Scientist: What surface of the target does the binder cover?

Colleague: A helical stretch bearing leucines, serines and a methionine, along with neighboring loops and a strand. The target is the fructose-specific IIA component of the PTS system from Sporanaerobacter acetigenes, and the binder is a 92-residue minibinder. All the structures and binding effects here are predicted by computer, not measured at the bench.

Scientist: The target sequence is MDIISKDHIFLDEDLKTRDSVIEFIAKNAEQLGISDDSEETEKDLWERENSFATSIDSILAIPHAKSESIKVASILMITTKEIIPWGDAKVDLIISLLIPKENKDNLHLTLLSKLSAKLMDDDFVRFLKTEKNKEEICKVILKTISAKEN

The starting binder is MTKEEKLEKYLKALKEILEKNVDNEKAKEALKSAINAIEFFHKKGELKRAEGFLDLLKLIYNEEGIVIPPEKMEEVEELFDKIEKLIKELEQ

This is the structural model for those sequences.
């Protein structure tokens, strides 16, 4: 099962708050079969978010969780119609990392490392915020998380 | 020593402490990537972006799977505070 597919990409969503985005992530994770309990997924996303808000500059937010409710490691990407508040930042790009609890490989750290390396690239960030072809977005994200680090 | 030179010194010290004291290789890679981003944007004079990557560094540092001796945690967090203060002062 692919960690990201076209069905994981949500463009120009009319979501106005962090609360609504986190709820949206949890609901869609259940509908896609990634999660078997959207309420537990939402709770676990909030537990991580409340520890330290997941916004990075005003570039994006990375709400993420390791959860018993998550059955398949997955990435969701959301862009919003309007810039929304996220902790002390304002963002319109959200990349969510949903990781099964039993994952022993520290996949969340690997994904964060690979994403943080690409977030230095303004062309990459602009591409994610403006590209409308979901299949092209999937290709680029898959390439980013599959790249070998040196 | 200038504020820029102090910032570079603290970033180097932070990188060294984490390299020596974090035992998970994936954790080391994630932390180093965030520190490199802070250095990169500091050198470009884009201090607001450097501050954003300090937030990423703190986010990674607080992730499950990061294990470091308790006495080194205090040193790391003190460096976070010093780095943040310098970035904010340089932004003025």
């Amino acid at each position: 099962m692919d960690i990201i597919s076209k069905d994981h990409i949500f463009l120009d969503e009319d979501l106005k708050t962090r609360d609504s985005v986190i709820e949206f992530i949890a609901k869609n994770a259940e509908q896609l079969g990634i999660s078997d309990d959207s309420e537990e997924t939402e709770k676990d996303l909030w537990e991580r978010e409340n520890s330290f808000a997941t916004s990075i500059d005003s570039i994006l937010a990375i709400p993420h969780a390791k959860s018993e409710s998550i059955k398949v490691a997955s990435i969701l990407m959301i862009t919003t119609k309007e810039i929304i508040p996220w902790g002390d930042a304002k963002v319109d790009l959200i990349i969510s990392l949903l990781i099964p609890k039993e994952n022993k490989d520290n996949l969340h750290l690997t994904l964060l490392s690979k994403l943080s390396a690409k977030l230095m690239d303004d062309d990459f960030v602009r591409f994610l915020k403006t590209e409308k072809n979901k299949e092209e977005i999937c290709k680029v994200i898959l390439k980013t998380i599959s790249a070998k680090e040196n | 020593m200038t504020k820029e030179e102090k910032l570079e010194k603290y970033l180097k010290a932070l990188k060294e402490i984490l390299e020596k004291n974090v035992d998970n290789e994936k954790a080391k890679e994630a932390l180093k990537s965030a520190i490199n981003a802070i250095e990169f944007f500091h050198k470009k004079g884009e201090l607001k972006r450097a501050e954003g990557f300090l937030d990423l560094l703190k986010l990674i540092y607080n992730e499950e799977g990061i294990v470091i001796p308790p006495e080194k945690m205090e040193e790391v967090e003190e460096l976070f505070d010093k780095i943040e203060k310098l970035i904010k002062e340089l932004e003025q």

How do they fit together?

Colleague: The binder's helix 2 rests against target S113 and M120. Its helix 3 covers target F52, I56, L112 and L119, and the loop that follows reaches target R48, H64, H108 and L109.

Scientist: The first mutant is G52E, in helix 3. How does it fare?

Colleague: It ties with the start in silico. The glycine only grazes target I56 and D57, whereas the glutamate hydrogen-bonds to target S58 and leans on target I59. Binder L59 loses contact with target F52 and H64, which may offset the gain. The start remains the current lead.

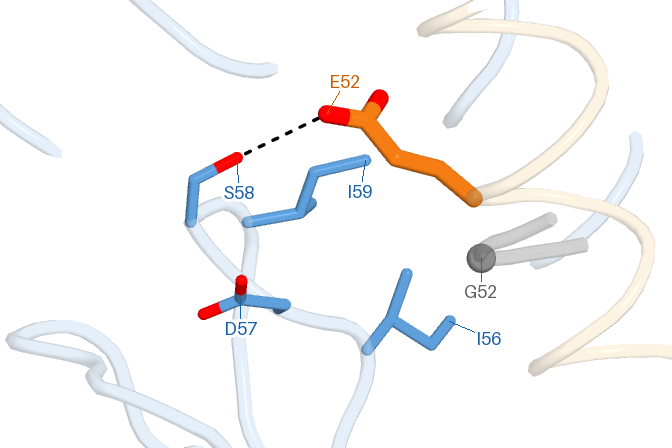
G52E beside target I56, D57, S58 and I59, with the old side chain gray, the new one orange and target residues blue. These views use one predicted model apiece and draw its polar contacts as dashes; the text goes by what most predictions agree on, which may be fewer bonds.

Scientist: What about G65E, in the binder's loop?

Colleague: That mutant outperforms the start in silico and becomes the current lead. Glycine hardly reaches target N106. Glutamate forms a salt bridge with target K66, hydrogen-bonds to target H108 and lies against target L109. Pairing an acid with that lysine probably outweighs the contacts that binder E63 and E64 lose with target H108.

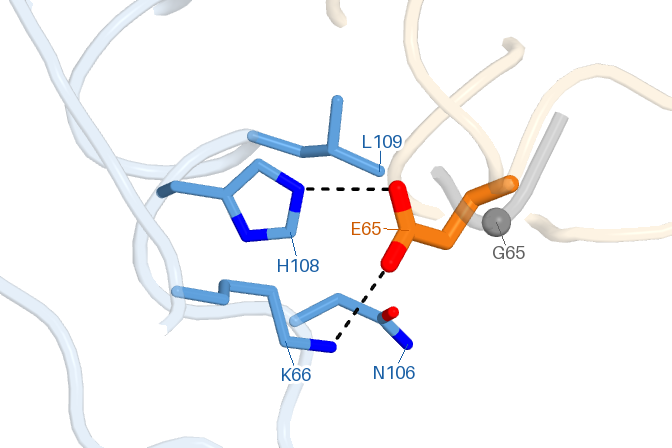
G65E with target K66, N106, H108 and L109.

Scientist: And threonine there, E65T?

Colleague: It underperforms the current lead in silico. Threonine touches target N106 but gives up all the glutamate's contacts, presumably because it is short and uncharged. Binder K26 also loses its hydrogen bond to the backbone of target D105. E65 stays.

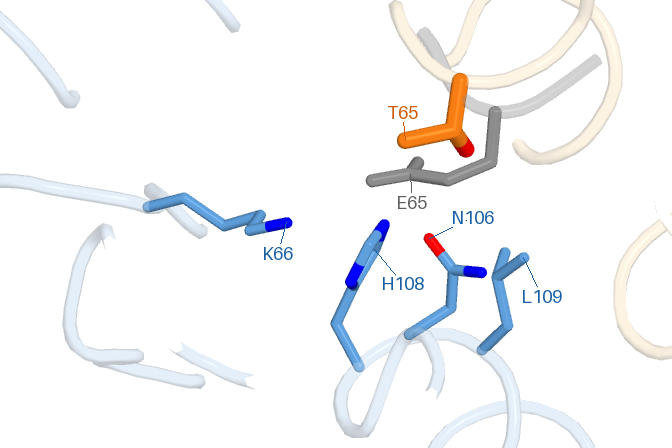
E65T near target K66, N106, H108 and L109.

Scientist: What does E63K do, in the same loop?

Colleague: In silico it underperforms, so the swap is dropped. Binder E63 has a salt bridge with target R48, a hydrogen bond to target H64 and contact with target L109. Lysine loses these and merely brushes target S51. A positive side chain is probably unwelcome beside the arginine.

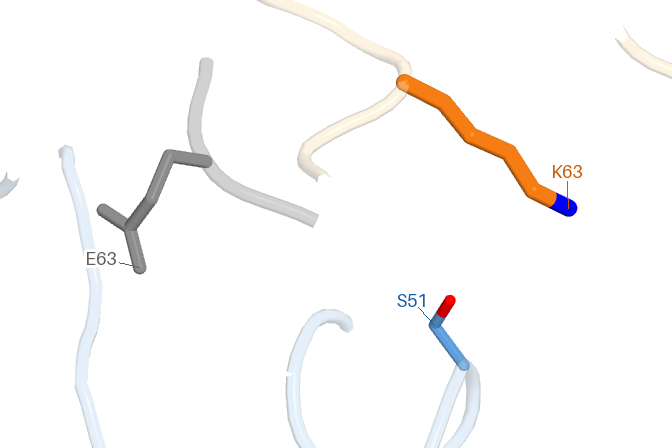
E63K near target S51, with the old binder laid onto the new pose.

Scientist: How about E65L?

Colleague: This mutant underperforms the current lead in silico and is set aside. Leucine rests against target H108 and L109, but cannot make the salt bridge to target K66 or the hydrogen bond to the histidine. Nonpolar contact seems a poor substitute.

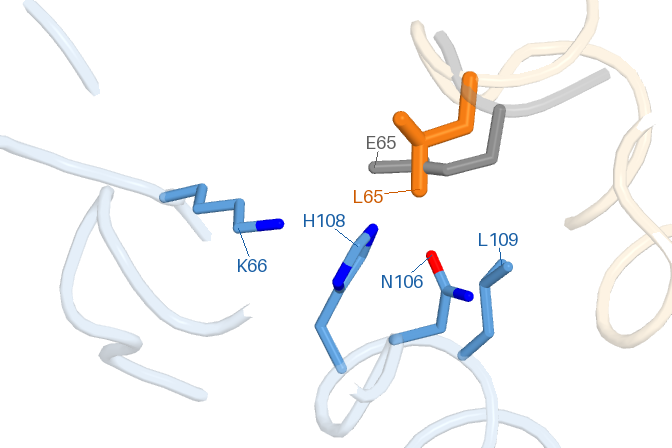
E65L among target K66, N106, H108 and L109.

Scientist: And K58M, in helix 3?

Colleague: The two are level in silico, so the lysine stays. Both side chains lie against target F52, suggesting that the ring needs only a stretch of nonpolar chain, with or without a charged tip.

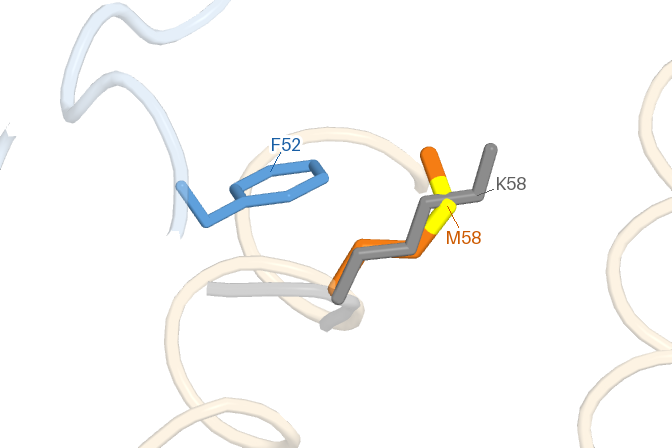
K58M beside target F52.

Scientist: What happens with S33H, in helix 2?

Colleague: There is no real change in silico. The serine hydrogen-bonds to target S116, while histidine bonds to the side chain and backbone of target S113. Trading one polar partner for another appears to be an even exchange, and S33 is kept.

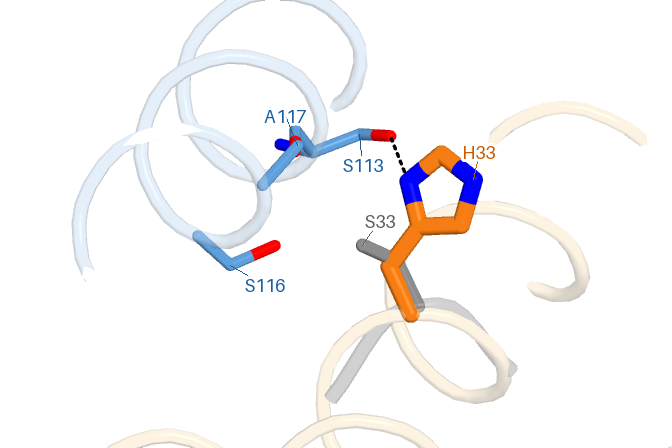
S33H with target S113, S116 and A117.

Scientist: And A30V, a turn earlier?

Colleague: It matches the current lead in silico and isn't adopted. Alanine and valine both sit against target S113, so the extra bulk finds no new partner. Nearby, binder N24 gains a hydrogen bond to target N106, while binder K26 loses its bond to target D105.

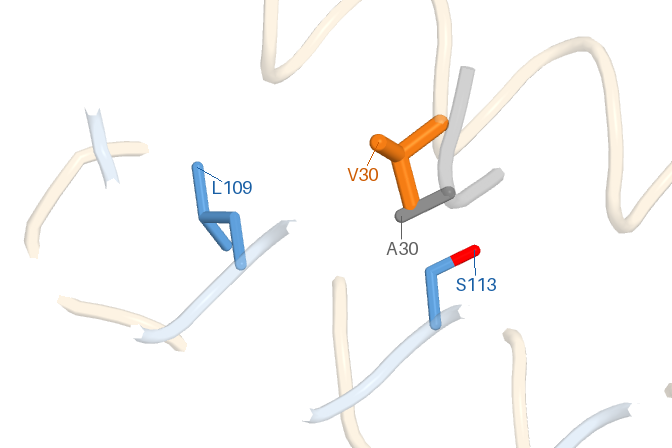
A30V near target L109 and S113.

Scientist: How does L56M do, in helix 3?

Colleague: It outperforms the current lead in silico and takes its place, carrying E65 along. Methionine touches target I56 and S116 just as leucine does, and binder S33 gains a hydrogen bond to the backbone of target S113. The flexible, unbranched chain may let the helices settle better, though the contacts alone don't establish that.

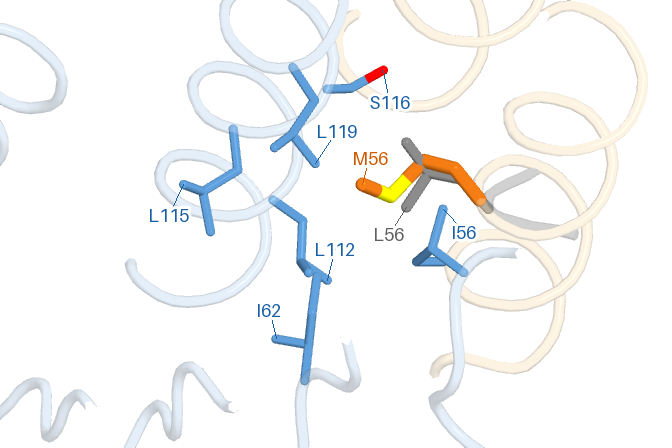
L56M amid target I56, I62, L112, L115, S116 and L119.

Scientist: What about E64D, back in the loop?

Colleague: In silico it comes out about even, and E64 is retained. In the current lead that glutamate has a salt bridge with target K66, while the shorter aspartate makes no lasting contact. The bridge may be dispensable because binder E65 pairs with the same lysine.

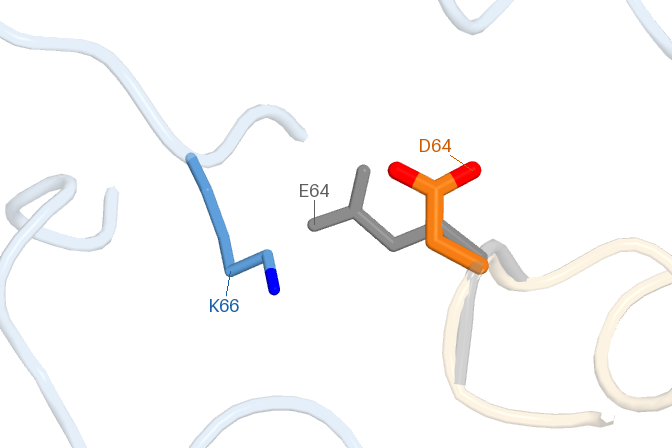
E64D near target K66.

Scientist: And returning to glycine with E65G?

Colleague: The reversal underperforms in silico, so E65 remains. Glycine only skims target N106 and L109, without the salt bridge to target K66 or the hydrogen bond to target H108. Binder E63 and E64 regain contact with that histidine, but apparently cannot make up the difference.

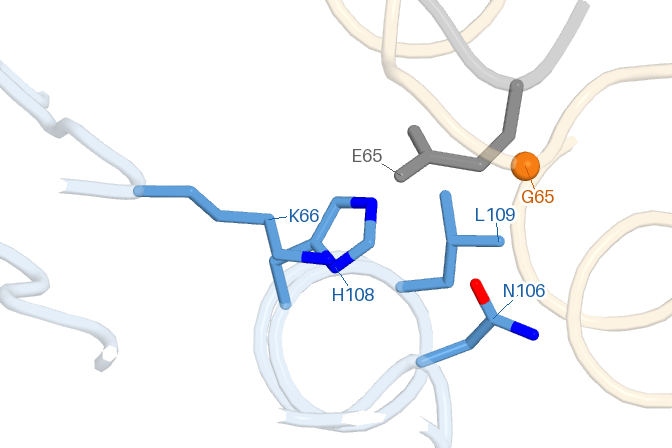
E65G with target K66, N106, H108 and L109.

Scientist: What does E63Q give?

Colleague: A draw in silico, leaving the current lead unchanged. Glutamine loses the salt bridge to target R48 but keeps the hydrogen bond to target H64 and the contacts with target L109 and L112. Taken with the lysine mutant, this suggests that a negative charge is optional here, while a positive one is costly.

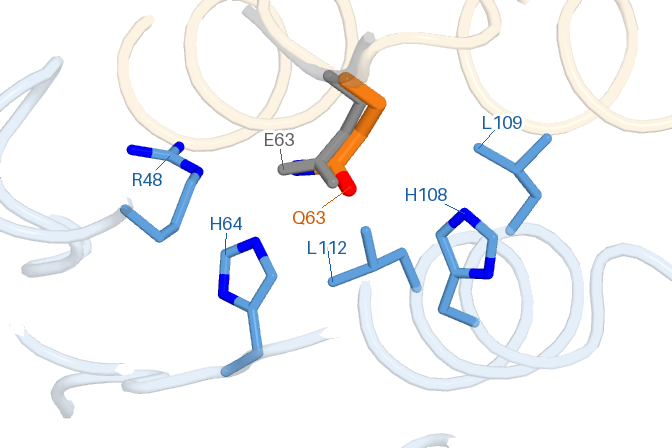
E63Q among target R48, H64, H108, L109 and L112.

Scientist: How about A37M, in helix 2?

Colleague: It underperforms the current lead in silico, and the alanine stays. Both residues touch target M120, so the contacts don't explain the drop. There may simply be too little room for a long side chain.

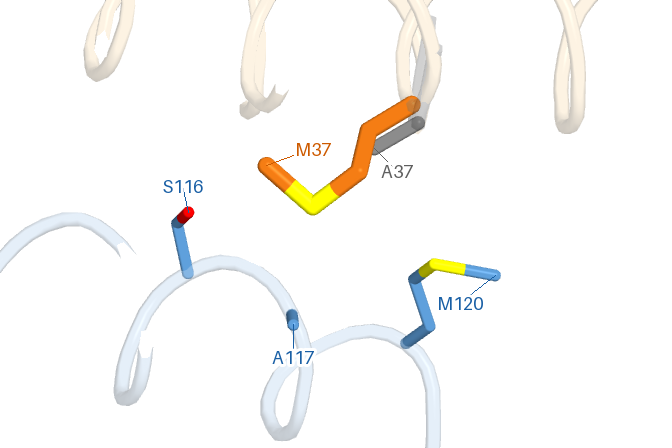
A37M beside target S116, A117 and M120.

Scientist: And E65L, now that the binder carries M56?

Colleague: Again it underperforms in silico and is discarded. Leucine makes only glancing contact with target K66, N106, H108 and L109, in place of the glutamate's salt bridge and hydrogen bond. Binder E64 loses its bridge too, leaving target K66 paired with neither acid.

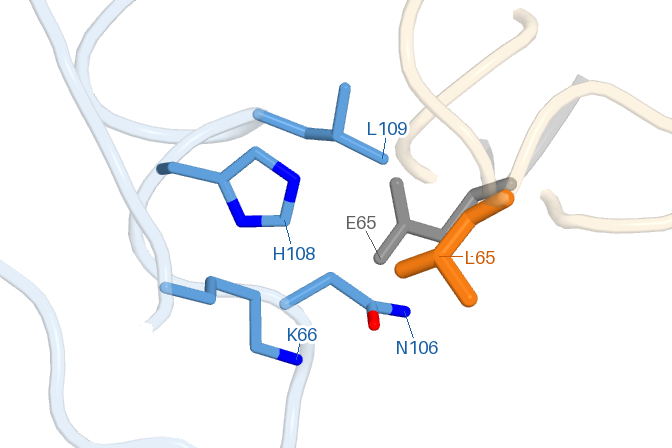
E65L in the M56 binder, with target K66, N106, H108 and L109.

Scientist: What about an aromatic residue, E65Y?

Colleague: That mutant underperforms by a wide margin in silico, so E65 is kept. Tyrosine lies against target H108 and L109 but replaces neither of the glutamate's polar bonds. Binder S33 also loses its hydrogen bond to the backbone of target S113. The bulky ring may disturb how the binder sits, adding to the cost of the missing charge.

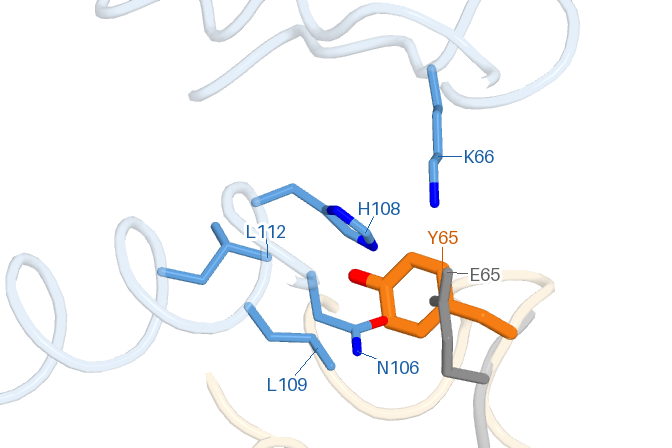
E65Y with target K66, N106, H108, L109 and L112.

Scientist: What is the result for F53N, in helix 3?

Colleague: It performs much like the current lead in silico and isn't carried forward. Phenylalanine covers target S116, L119 and M120, while asparagine scarcely reaches the first two. Losing that much nonpolar contact would usually hurt, and the contacts don't show why it is tolerated.

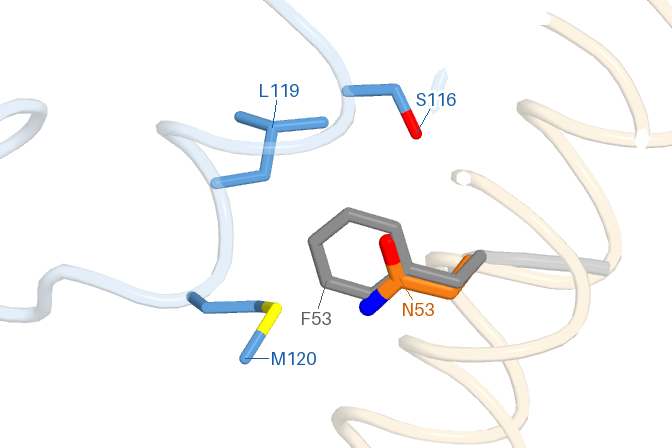
F53N near target S116, L119 and M120.

Scientist: And L59N, further along that helix?

Colleague: In silico this one underperforms, so the leucine stays. Leucine nestles against target T54, I56, H64 and L112, and its backbone hydrogen-bonds to target R48. Asparagine keeps that bond, adds others to target R48 and the backbone of target A53, and trades the leucine's packing for contact with target F52. Those bonds may not repay the cost of taking a polar amide out of water.

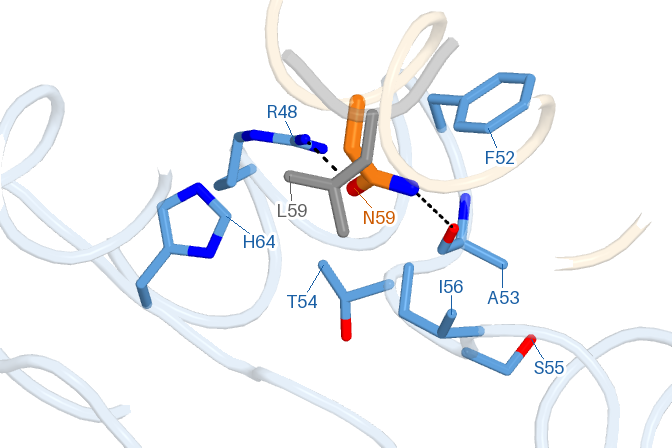
L59N among target R48, F52, A53, T54, S55, I56 and H64.

Scientist: What about L59G?

Colleague: It far outperforms the current lead in silico and replaces it. Glycine gives up the leucine's packing and backbone hydrogen bond, only grazing target R48 and F52. Binder R49 also loses its salt bridge to target D122. However, helix 2 gains contacts: binder E29 and S33 form new hydrogen bonds to target S113, and binder A30 meets target L109. Removing the side chain may let the whole binder reseat, which asparagine might be too large to allow. The local contacts alone don't account for so large a gain.

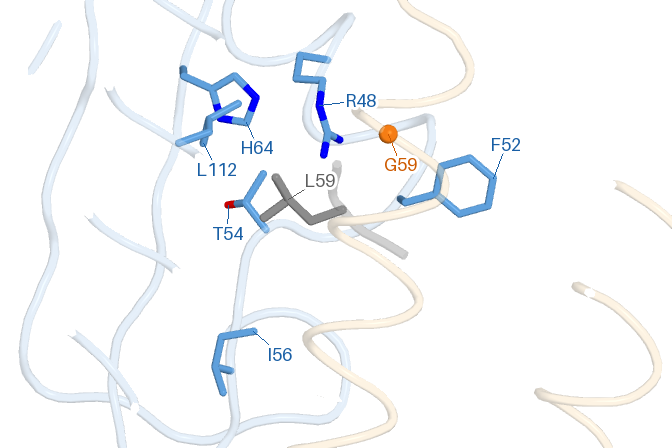
L59G with target R48, F52, T54, I56, H64 and L112.

Scientist: Which design is best overall?

Colleague: The one combining G65E, L56M and L59G. It far outperforms the start in silico, and its interface is predicted with confidence. Its sequence is MTKEEKLEKYLKALKEILEKNVDNEKAKEALKSAINAIEFFHKKGELKRAEGFLDMLKGIYNEEEIVIPPEKMEEVEELFDKIEKLIKELEQ

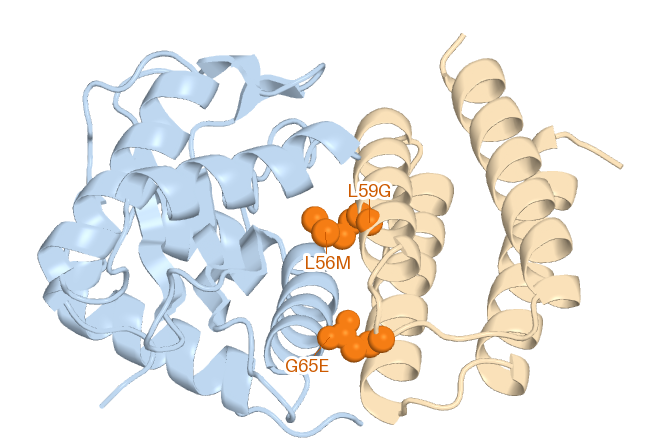
The final complex, with the target pale blue, the binder pale orange and the side chains that differ from the start as orange spheres.

Scientist: So what does this target want from a binder?

Colleague: The predictions favor glutamate at binder position 65, facing target K66 and L109. In helix 3 they favor flexible methionine at 56, which ends up against target T54 and I62, and glycine at 59. In helix 2, small A37 sits with F40 and F41 around target M120, while S33 hydrogen-bonds to target S113. Binder K26, K44 and R49 add polar links to target D105, D122 and S58 respectively, though none of the three is tested by a swap.

Binder positions 30, 33, 52, 53, 58 and 64 each tolerate the one alternative tried, and 63 accepts glutamine, all while L59 is still present. The predictions argue against lysine at 63, methionine at 37, asparagine at 59 and every uncharged residue tried at 65, especially tyrosine. Overall, they favor an acid beside the target's lysine and little bulk at binder positions 37 and 59.